Fitting an antibody to the C-terminal domain of DHAR1

A surface that mixes charged side chains, nonpolar patches and exposed loop backbone poses a chemical problem: a binder must cover the greasy parts while compensating the polar groups for the water it displaces. Here that surface belongs to the C-terminal domain of the Arabidopsis thaliana glutathione S-transferase DHAR1, and the binder is an antibody Fv. All structures and outcomes are computed, so each verdict comes from a model's assessment of the interface and none from an experiment.

Target sequence: YPDPPLKTPAEFASVGSNIFGTFGTFLKSKDSNDGSEHALLVELEALENHLKSHDGPFIAGERVSAVDLSLAPKLYHLQVALGHFKSWSVPESFPHVHNYMKTLFSLDSFEKTKTEEKYVISGWAPKVNP

Starting design: VH: EVQLVQSGAEVKKPGESLKISCKGSGYTSTTIIIGWVRQMPGKGLEWMGIILIRFSETRYSPSFQGQVTISADKSITTAYLQWSSLKASDTAMYYCARQQSYSANSKLLLWGQGTLVTVSS VL: DIVMTQTPLSSPVTLGQPASISCRSSQSLLHGDGRTYLSWLQQRPGQPPRLLIYEVSNRFSGVPDRFSGSGAGTDFTLKISRVEAEDVGVYYCMQNFQDPKTFGGGTKVEIK

Backbone model:
């Protein structure tokens, strides 16, 4: 199996750090006019711009680092839960985010350890419909 | 309250191009989603697609994919519906409507006044 | 695509009498979030459509309480308890459960 992931350089350590929080707020939102969708879109746009302006496929370059491993499960929960509860997907105008997610979810280490979609949905259901 | 004001009626010949507009006014939110709906003479309603104006992000009904272009100018909060080569079968009333969210389960809240497009020789 | 079937095609009604319009969807409109995404629109003569009812039974802002919606799953009903002259027009059901959004064929309400 590959070497342990590299430590993320400090300049990239916070890339995407607000995505999971804004995802959770939008997922739980009952009022589409409360700004929660916009807040998530802004954070995904920032990730898109980072990926567009840096050589990839990962946040810090050609090799997986700690920030990528932190983002992988968060983006997976976002994809599954928003798809199920909101009929929502990342806009196609964010192609670098889409490619990044495809890359992350295809990693052997992620594929072998990821939670099945049905359990992601059942875990979020009490928070969406308390 | 957001109001939607559409461009005026158009009379065109087959093969001509056309771009009609839907301008949102009175709104301060950065999230504005405009849908387009066709109503052919004496017929019901057909959803054509939407645009999220900030990102020019579109979703089309399969029936309209490749048949029209939906676009936007976010600086003036305006969505457009465009044909490169009109056909007589494009004769219809075209409405824009404010969609509440980018989610596919979103409703259409407020409607523009409509733009009548007539295509005849 | 979800097919929406609407009956009747025309509903001539005596002023002050009730009207009832039926809508059937080709699949359940009950979403994973527990809500049912069926809307009703009104189009008065020469006017754009307007939203009357969302999520089966919720009246949109400014809609009189003589309009009511009911139903579940695939079968839905719009009722006008006492038809007024201003209620003349075409009524559409619409599913906003998924894209593409689709509409019933319309029901024309007219005074006889």
């Amino acid at each position: 199996y590959p070497d342990p992931p590299l430590k993320t350089p400090a300049e990239f350590a916070s890339v995407g750090s607000n995505i999971f929080g804004t995802f959770g707020t939008f997922l739980k939102s009952k009022d589409s006019n409360d700004g929660s969708e916009h807040a998530l879109l802004v954070e995904l746009e920032a990730l898109e711009n980072h990926l567009k302006s840096h050589d990839g496929p990962f946040i810090a370059g050609e090799r997986v680092s700690a920030v990528d491993l932190s983002l992988a499960p968060k983006l997976y929960h976002l994809q599954v839960a928003l798809g199920h509860f909101k009929s929502w997907s990342v806009p196609e105008s964010f192609p670098h985010v889409h490619n990044y997610m495809k890359t992350l979810f295809s990693l052997d280490s992620f594929e072998k350890t990821k939670t099945e979609e049905k359990y992601v949905i059942s875990g979020w259901a009490p928070k969406v419909n308390p | 309250e957001v109001q939607l004001v559409q461009s005026g009626a158009e009379v065109k010949k087959p093969g001509e191009s056309l771009k009609i507009s839907c301008k949102g006014s009175g709104y301060t939110s950065t999230t504005i989603i405009i849908g387009w709906v066709r109503q052919m003479p004496g017929k019901g309603l057909e959803w054509m697609g939407i645009i999220l104006i900030r990102f020019s992000e579109t979703r089309y009904s399969p029936s309209f994919q490749g048949q029209v272009t939906i676009s936007a100018d976010k600086s003036i909060t305006t969505a457009y519906l465009q044909w490169s080569s009109l056909k007589a079968s494009d004769t219809a009333m075209y409405y824009c409507a404010r969609q509440q969210s980018y989610s596919a389960n979103s409703k259409l809240l407020l409607w523009g006044q409509g733009t009548l497009v007539t295509v005849s020789s | 695509d979800i097919v929406m079937t609407q009956t009747p095609l025309s509903s001539p009604v005596t002023l002050g009498q009730p009207a009832s319009i039926s809508c059937r969807s080709s699949q359940s409109l009950l979403h994973g979030d527990g809500r049912t995404y069926l809307s009703w629109l009104q189009q008065r003569p020469g006017q754009p459509p307007r939203l009357l009812i969302y999520e089966v039974s919720n009246r949109f802002s400014g809609v009189p309480d003589r309009f009511s919606g009911s139903g579940a799953g695939t079968d839905f009903t719009l009722k006008i308890s006492r038809v007024e002259a201003e209620d003349v027009g075409v009524y559409y059901c619409m599913q906003n459960f998924q894209d593409p959004k689709t509409f019933g064929g319309g029901t024309k309400v007219e005074i006889k």

Antibody residues are marked HC (heavy chain) or LC (light chain), and unmarked residues are the target's. Numbering runs sequentially along each chain. Each variant is built on and compared with the incumbent, the best design so far.

1. LC D33H replaces a CDR-L1 aspartate whose backbone hydrogen-bonds to target N129. The variant scores level with the start, which remains the incumbent. Histidine rests against F85 and bonds to the backbone of H84 and F85, but the N129 bond goes and LC H31 leaves F85, so gains and losses may cancel.

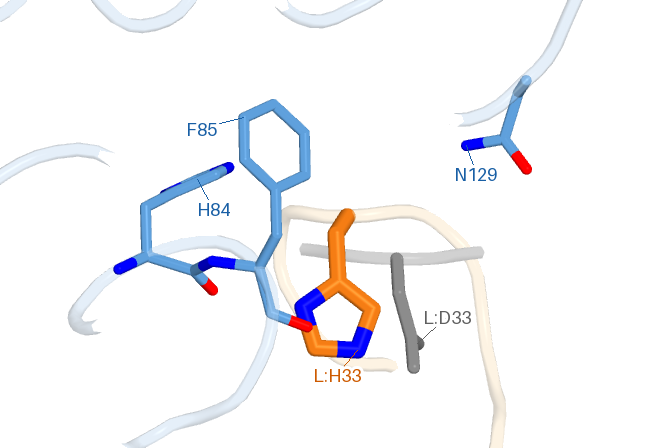
LC D33H, with the old side chain gray, the new one orange, and target H84, F85 and N129 blue. The close-ups each come from a single predicted structure, whose polar contacts are dashed; the discussion ignores those that don't recur across predictions.

2. HC R54N/A104N changes a CDR-H2 arginine that lies against H38 and forms a salt bridge with E45, and a CDR-H3 alanine bonded to S87 backbone to backbone. The modelled interaction holds steady, and neither swap is kept. HC N54 only grazes H38, while HC N104 preserves the backbone bond. New hydrogen bonds from HC T30 and HC T31 to H38 may offset the lost salt bridge and a lost bond between HC S101 and E37.

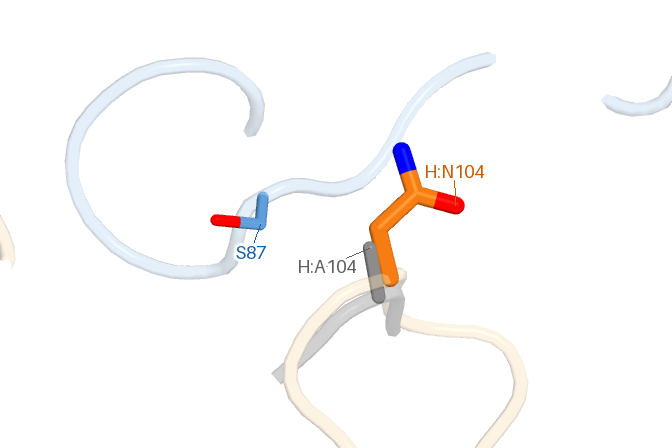
HC A104N beside target S87.

3. HC Q100E/LC D33N alters a CDR-H3 glutamine that touches and hydrogen-bonds to S32, along with the aspartate facing N129. The modelled interaction gets much stronger, and this variant becomes the incumbent. HC E100 still touches S32, LC N33 lies against F85 and bonds to its backbone, and HC T31 gains a bond to the H38 backbone. A neutral amide may suit the F85 region, but histidine made similar contacts without benefit, and neither swap can be credited alone.

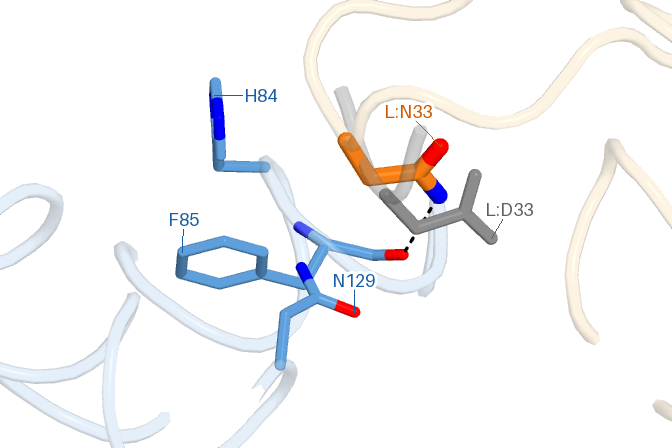
LC D33N with target H84, F85 and N129.

4. HC F55D removes a CDR-H2 ring that sits against L41, E45 and F94. The swap is predicted to destabilize the complex severely and is discarded. The model can no longer place the antibody reliably, so no new contacts can be trusted. Aspartate probably fails twice over, leaving a nonpolar patch uncovered and bringing negative charge toward E45.

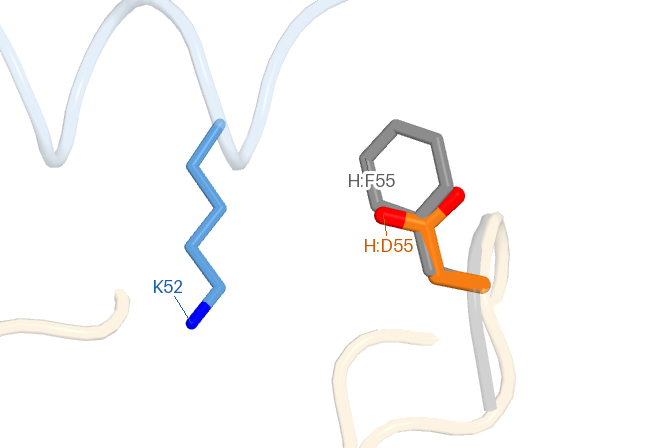
HC F55D, with the two binders superimposed and target K52 drawn.

5. HC T31F exchanges a CDR-H1 threonine bonded to the H38 backbone for an aromatic residue. The result is a tie, and the incumbent stays. The ring spreads over E37, H38 and L41, apparently gaining about as much through packing as it gives up with the hydrogen bond.

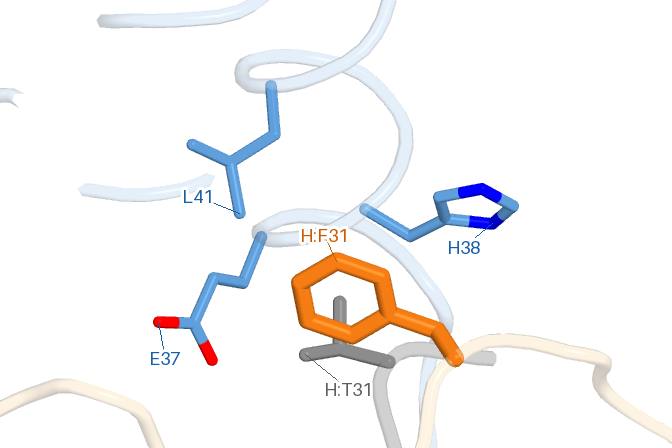
HC T31F with target E37, H38 and L41.

6. HC I33Y enlarges a CDR-H1 residue that only brushes E37. The modelled interface deteriorates, so isoleucine is retained. Tyrosine presses against E37 and hydrogen-bonds to it, while HC S101 loses its own bond to E37 and HC Y102 comes away from W88. The bulky ring may make its contacts by crowding CDR-H3.

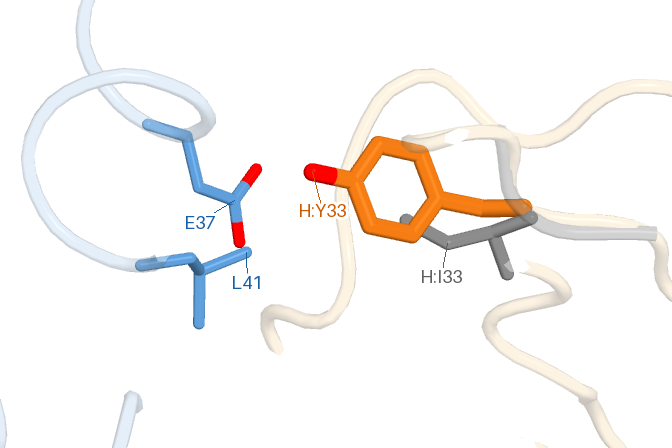
HC I33Y near target E37 and L41.

7. HC E57D shortens a CDR-H2 acid that contacts P91 and E92 and hydrogen-bonds to the S93 side chain and the backbone of E92 and S93. This variant scores above the incumbent and replaces it. Aspartate keeps those bonds and the P91 contact, and now lies against S93 instead of E92. With one fewer methylene, it plausibly holds the same loop at a smaller cost in flexibility.

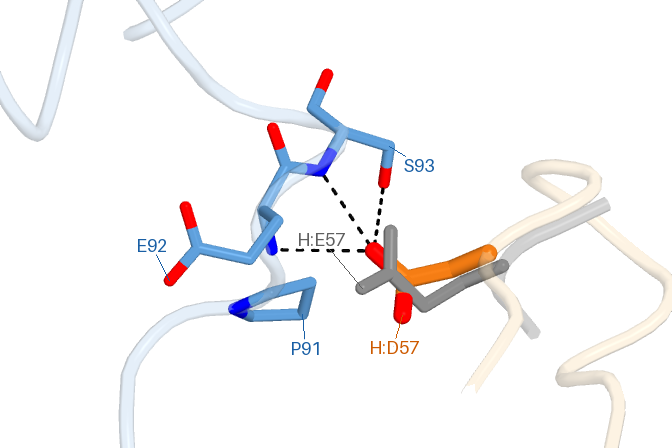
HC E57D with target P91, E92 and S93.

8. HC L109E/LC R35N changes a CDR-H3 leucine with no lasting target contact and a CDR-L1 arginine close to the similarly charged K30. Predicted stability is about the same, and the pair is set aside. HC E109 bonds to S32 and the like-charge pairing disappears. Both look helpful, but may be balanced by lost packing of HC D57 on P91 and LC N33 on F85.

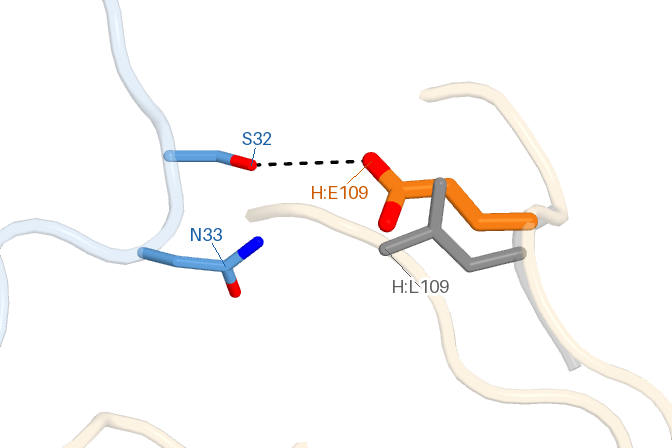
HC L109E near target S32 and N33.

9. HC N105Y replaces a CDR-H3 asparagine that skims F85, K86 and S87. The modelled interaction gets slightly weaker, and asparagine stays. Tyrosine leans on K86, HC T30 and HC T31 gain bonds to H38, and LC N33 loses its packing on F85. These contacts do not clearly explain the small decline.

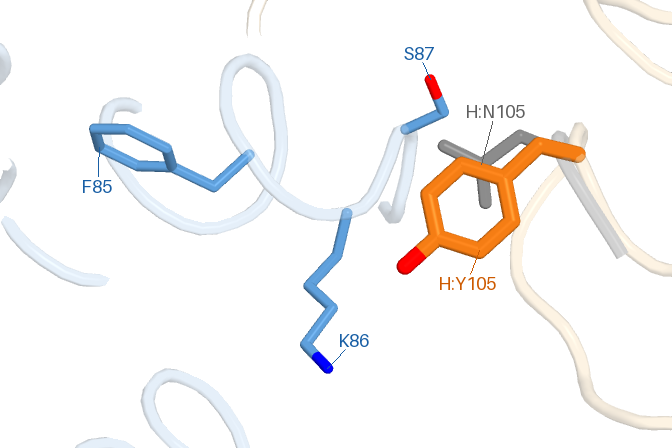
HC N105Y with target F85, K86 and S87.

10. HC I53L alters a CDR-H2 residue that makes no persistent contact with the target. The variant scores alongside the incumbent and is not adopted. Leucine also stays out of the interface, which is probably why this conservative swap matters so little.

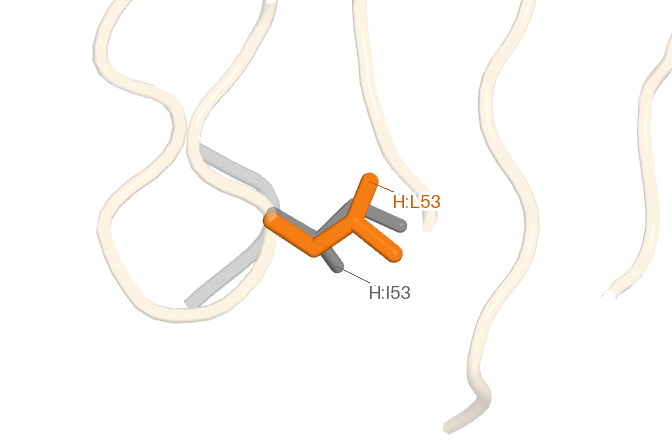
HC I53L, with no target residue near enough to draw.

11. HC A104V adds branching where the antibody backbone pairs with that of S87. The modelled interface is no better or worse, so alanine remains. Valine keeps the pairing, as expected for a bond that does not use the side chain. LC N33 loses its F85 packing at no evident cost.

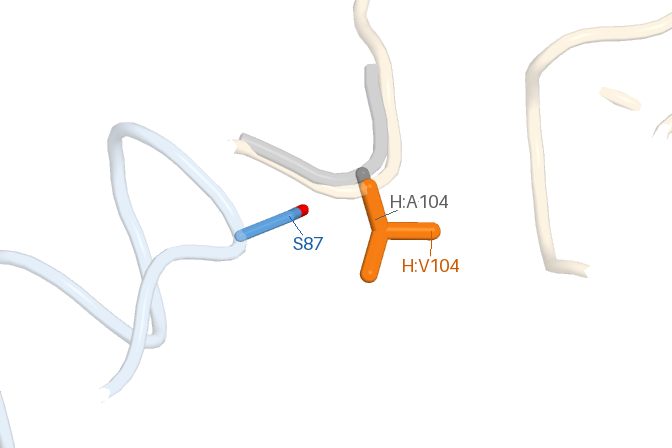
HC A104V beside target S87.

12. HC S101N/Y102W enlarges neighboring CDR-H3 residues: the serine bonds to E37, while the tyrosine bonds to E37 through its backbone and rests on W88 and P91. Together the swaps are predicted to destabilize the complex, and both are dropped. HC N101 scarcely reaches E37, and HC W102 keeps only the backbone bond. Larger side chains may fit this stretch poorly, although either swap could be responsible.

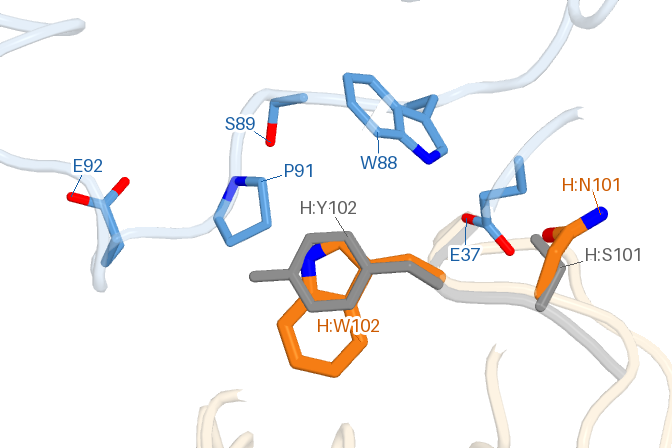
HC S101N/Y102W with target E37, W88, S89, P91 and E92.

13. HC A104I/LC H31F changes two partners of S87, the backbone-paired alanine and a CDR-L1 histidine that hydrogen-bonds to the serine. The variant scores slightly below the incumbent, which stands. HC I104 retains the backbone bond, whereas LC F31 merely lies against S87. Depriving the serine of a polar partner is a plausible cost, but an effect of isoleucine cannot be excluded.

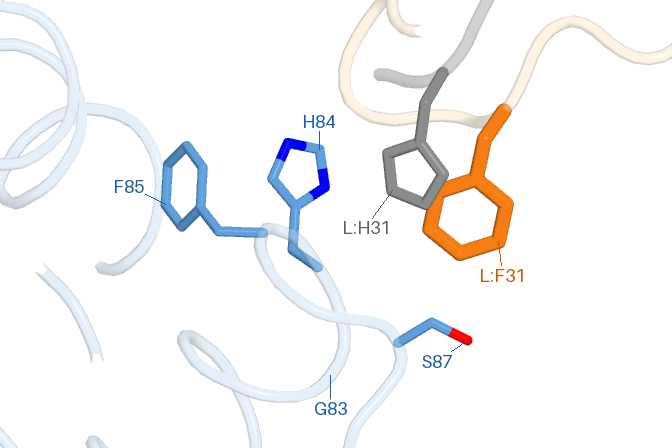
LC H31F with target G83, H84, F85 and S87.

14. HC Y102R puts a flexible cation in place of the ring resting on W88 and P91. The modelled interaction gets weaker, and tyrosine is kept. Arginine preserves the backbone bond to E37 and the P91 contact and adds a bond to the S89 backbone, but it loses W88. Its slender, charged side chain probably suits this nonpolar surface less well than tyrosine does.

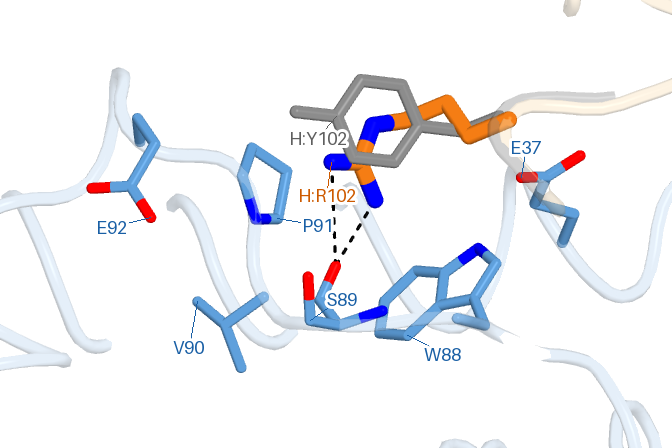
HC Y102R among target residues including E37, W88, S89 and P91.

15. HC E100T/A104Q replaces the glutamate, which in this incumbent both touches and bonds to S32, and the alanine paired with S87. Little changes in predicted stability, so neither swap carries forward. HC T100 still touches S32, and HC Q104 adds packing to its backbone bond with S87. HC Y102 leaves W88 and P91, perhaps compensated as HC S103 meets W88 and HC L52 meets L41.

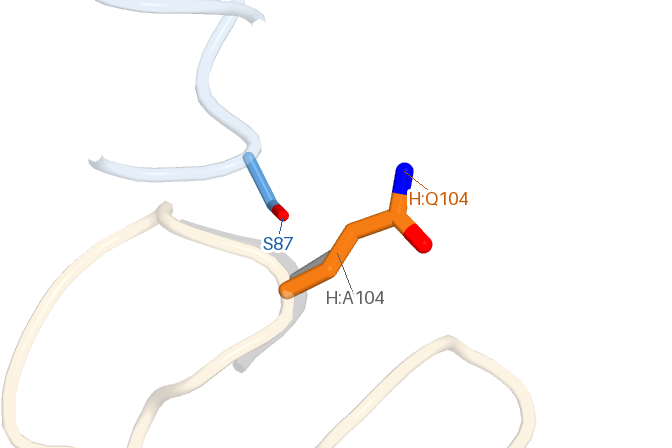
HC A104Q beside target S87.

16. HC L109E/LC F97L changes residues in CDR-H3 and CDR-L3, neither of which touches the target consistently. The modelled interface improves slightly, making this the new incumbent. HC E109 just reaches S32, and LC L97 just reaches S87. Such faint contacts hardly explain the gain, and since HC L109E was also part of a neutral pair, the credit remains unassigned.

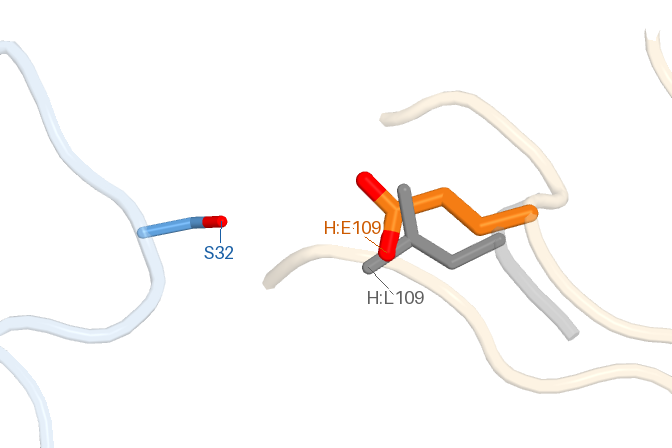
HC L109E near target S32.

The best design overall is variant 16, which carries HC E57D/Q100E/L109E and LC D33N/F97L. It scores far above the start, and its interface is predicted with confidence.

Final design: VH: EVQLVQSGAEVKKPGESLKISCKGSGYTSTTIIIGWVRQMPGKGLEWMGIILIRFSDTRYSPSFQGQVTISADKSITTAYLQWSSLKASDTAMYYCARQESYSANSKLELWGQGTLVTVSS VL: DIVMTQTPLSSPVTLGQPASISCRSSQSLLHGNGRTYLSWLQQRPGQPPRLLIYEVSNRFSGVPDRFSGSGAGTDFTLKISRVEAEDVGVYYCMQNLQDPKTFGGGTKVEIK

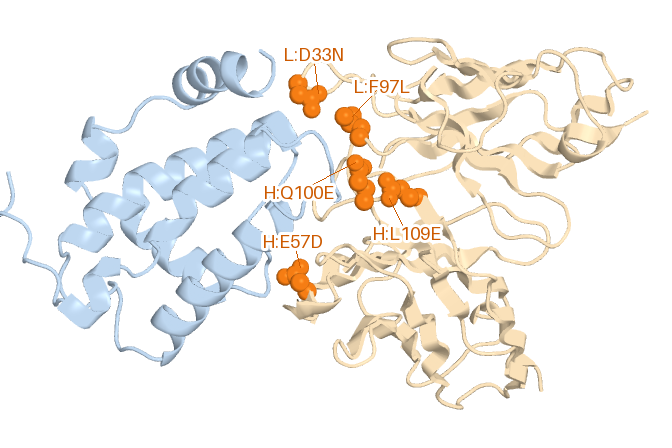
The whole final complex, with the target pale blue, the binder pale orange, and side chains that differ from the start as orange spheres.

Against this target, the predictions favor aromatic packing bordered by compact polar groups. They prefer phenylalanine at HC 55 over L41 and F94, tyrosine at HC 102 beside W88 and P91, and a short acid at HC 57 for the E92 and S93 backbone. Asparagine at LC 33 and glutamate at HC 100 are favored as a pair, although the glutamate appears replaceable. Serine at HC 101 and histidine at LC 31 look worth keeping as partners for E37 and S87, on the weaker evidence of paired swaps. HC 104 works through its backbone and accepts several side chains.

The predictions argue against an acid at HC 55, arginine at HC 102, a bulky ring at HC 33 or, more mildly, HC 105, and enlarging HC 101 and HC 102 together. Added contacts alone do not reliably improve the modelled interface, so each must be weighed against what it displaces.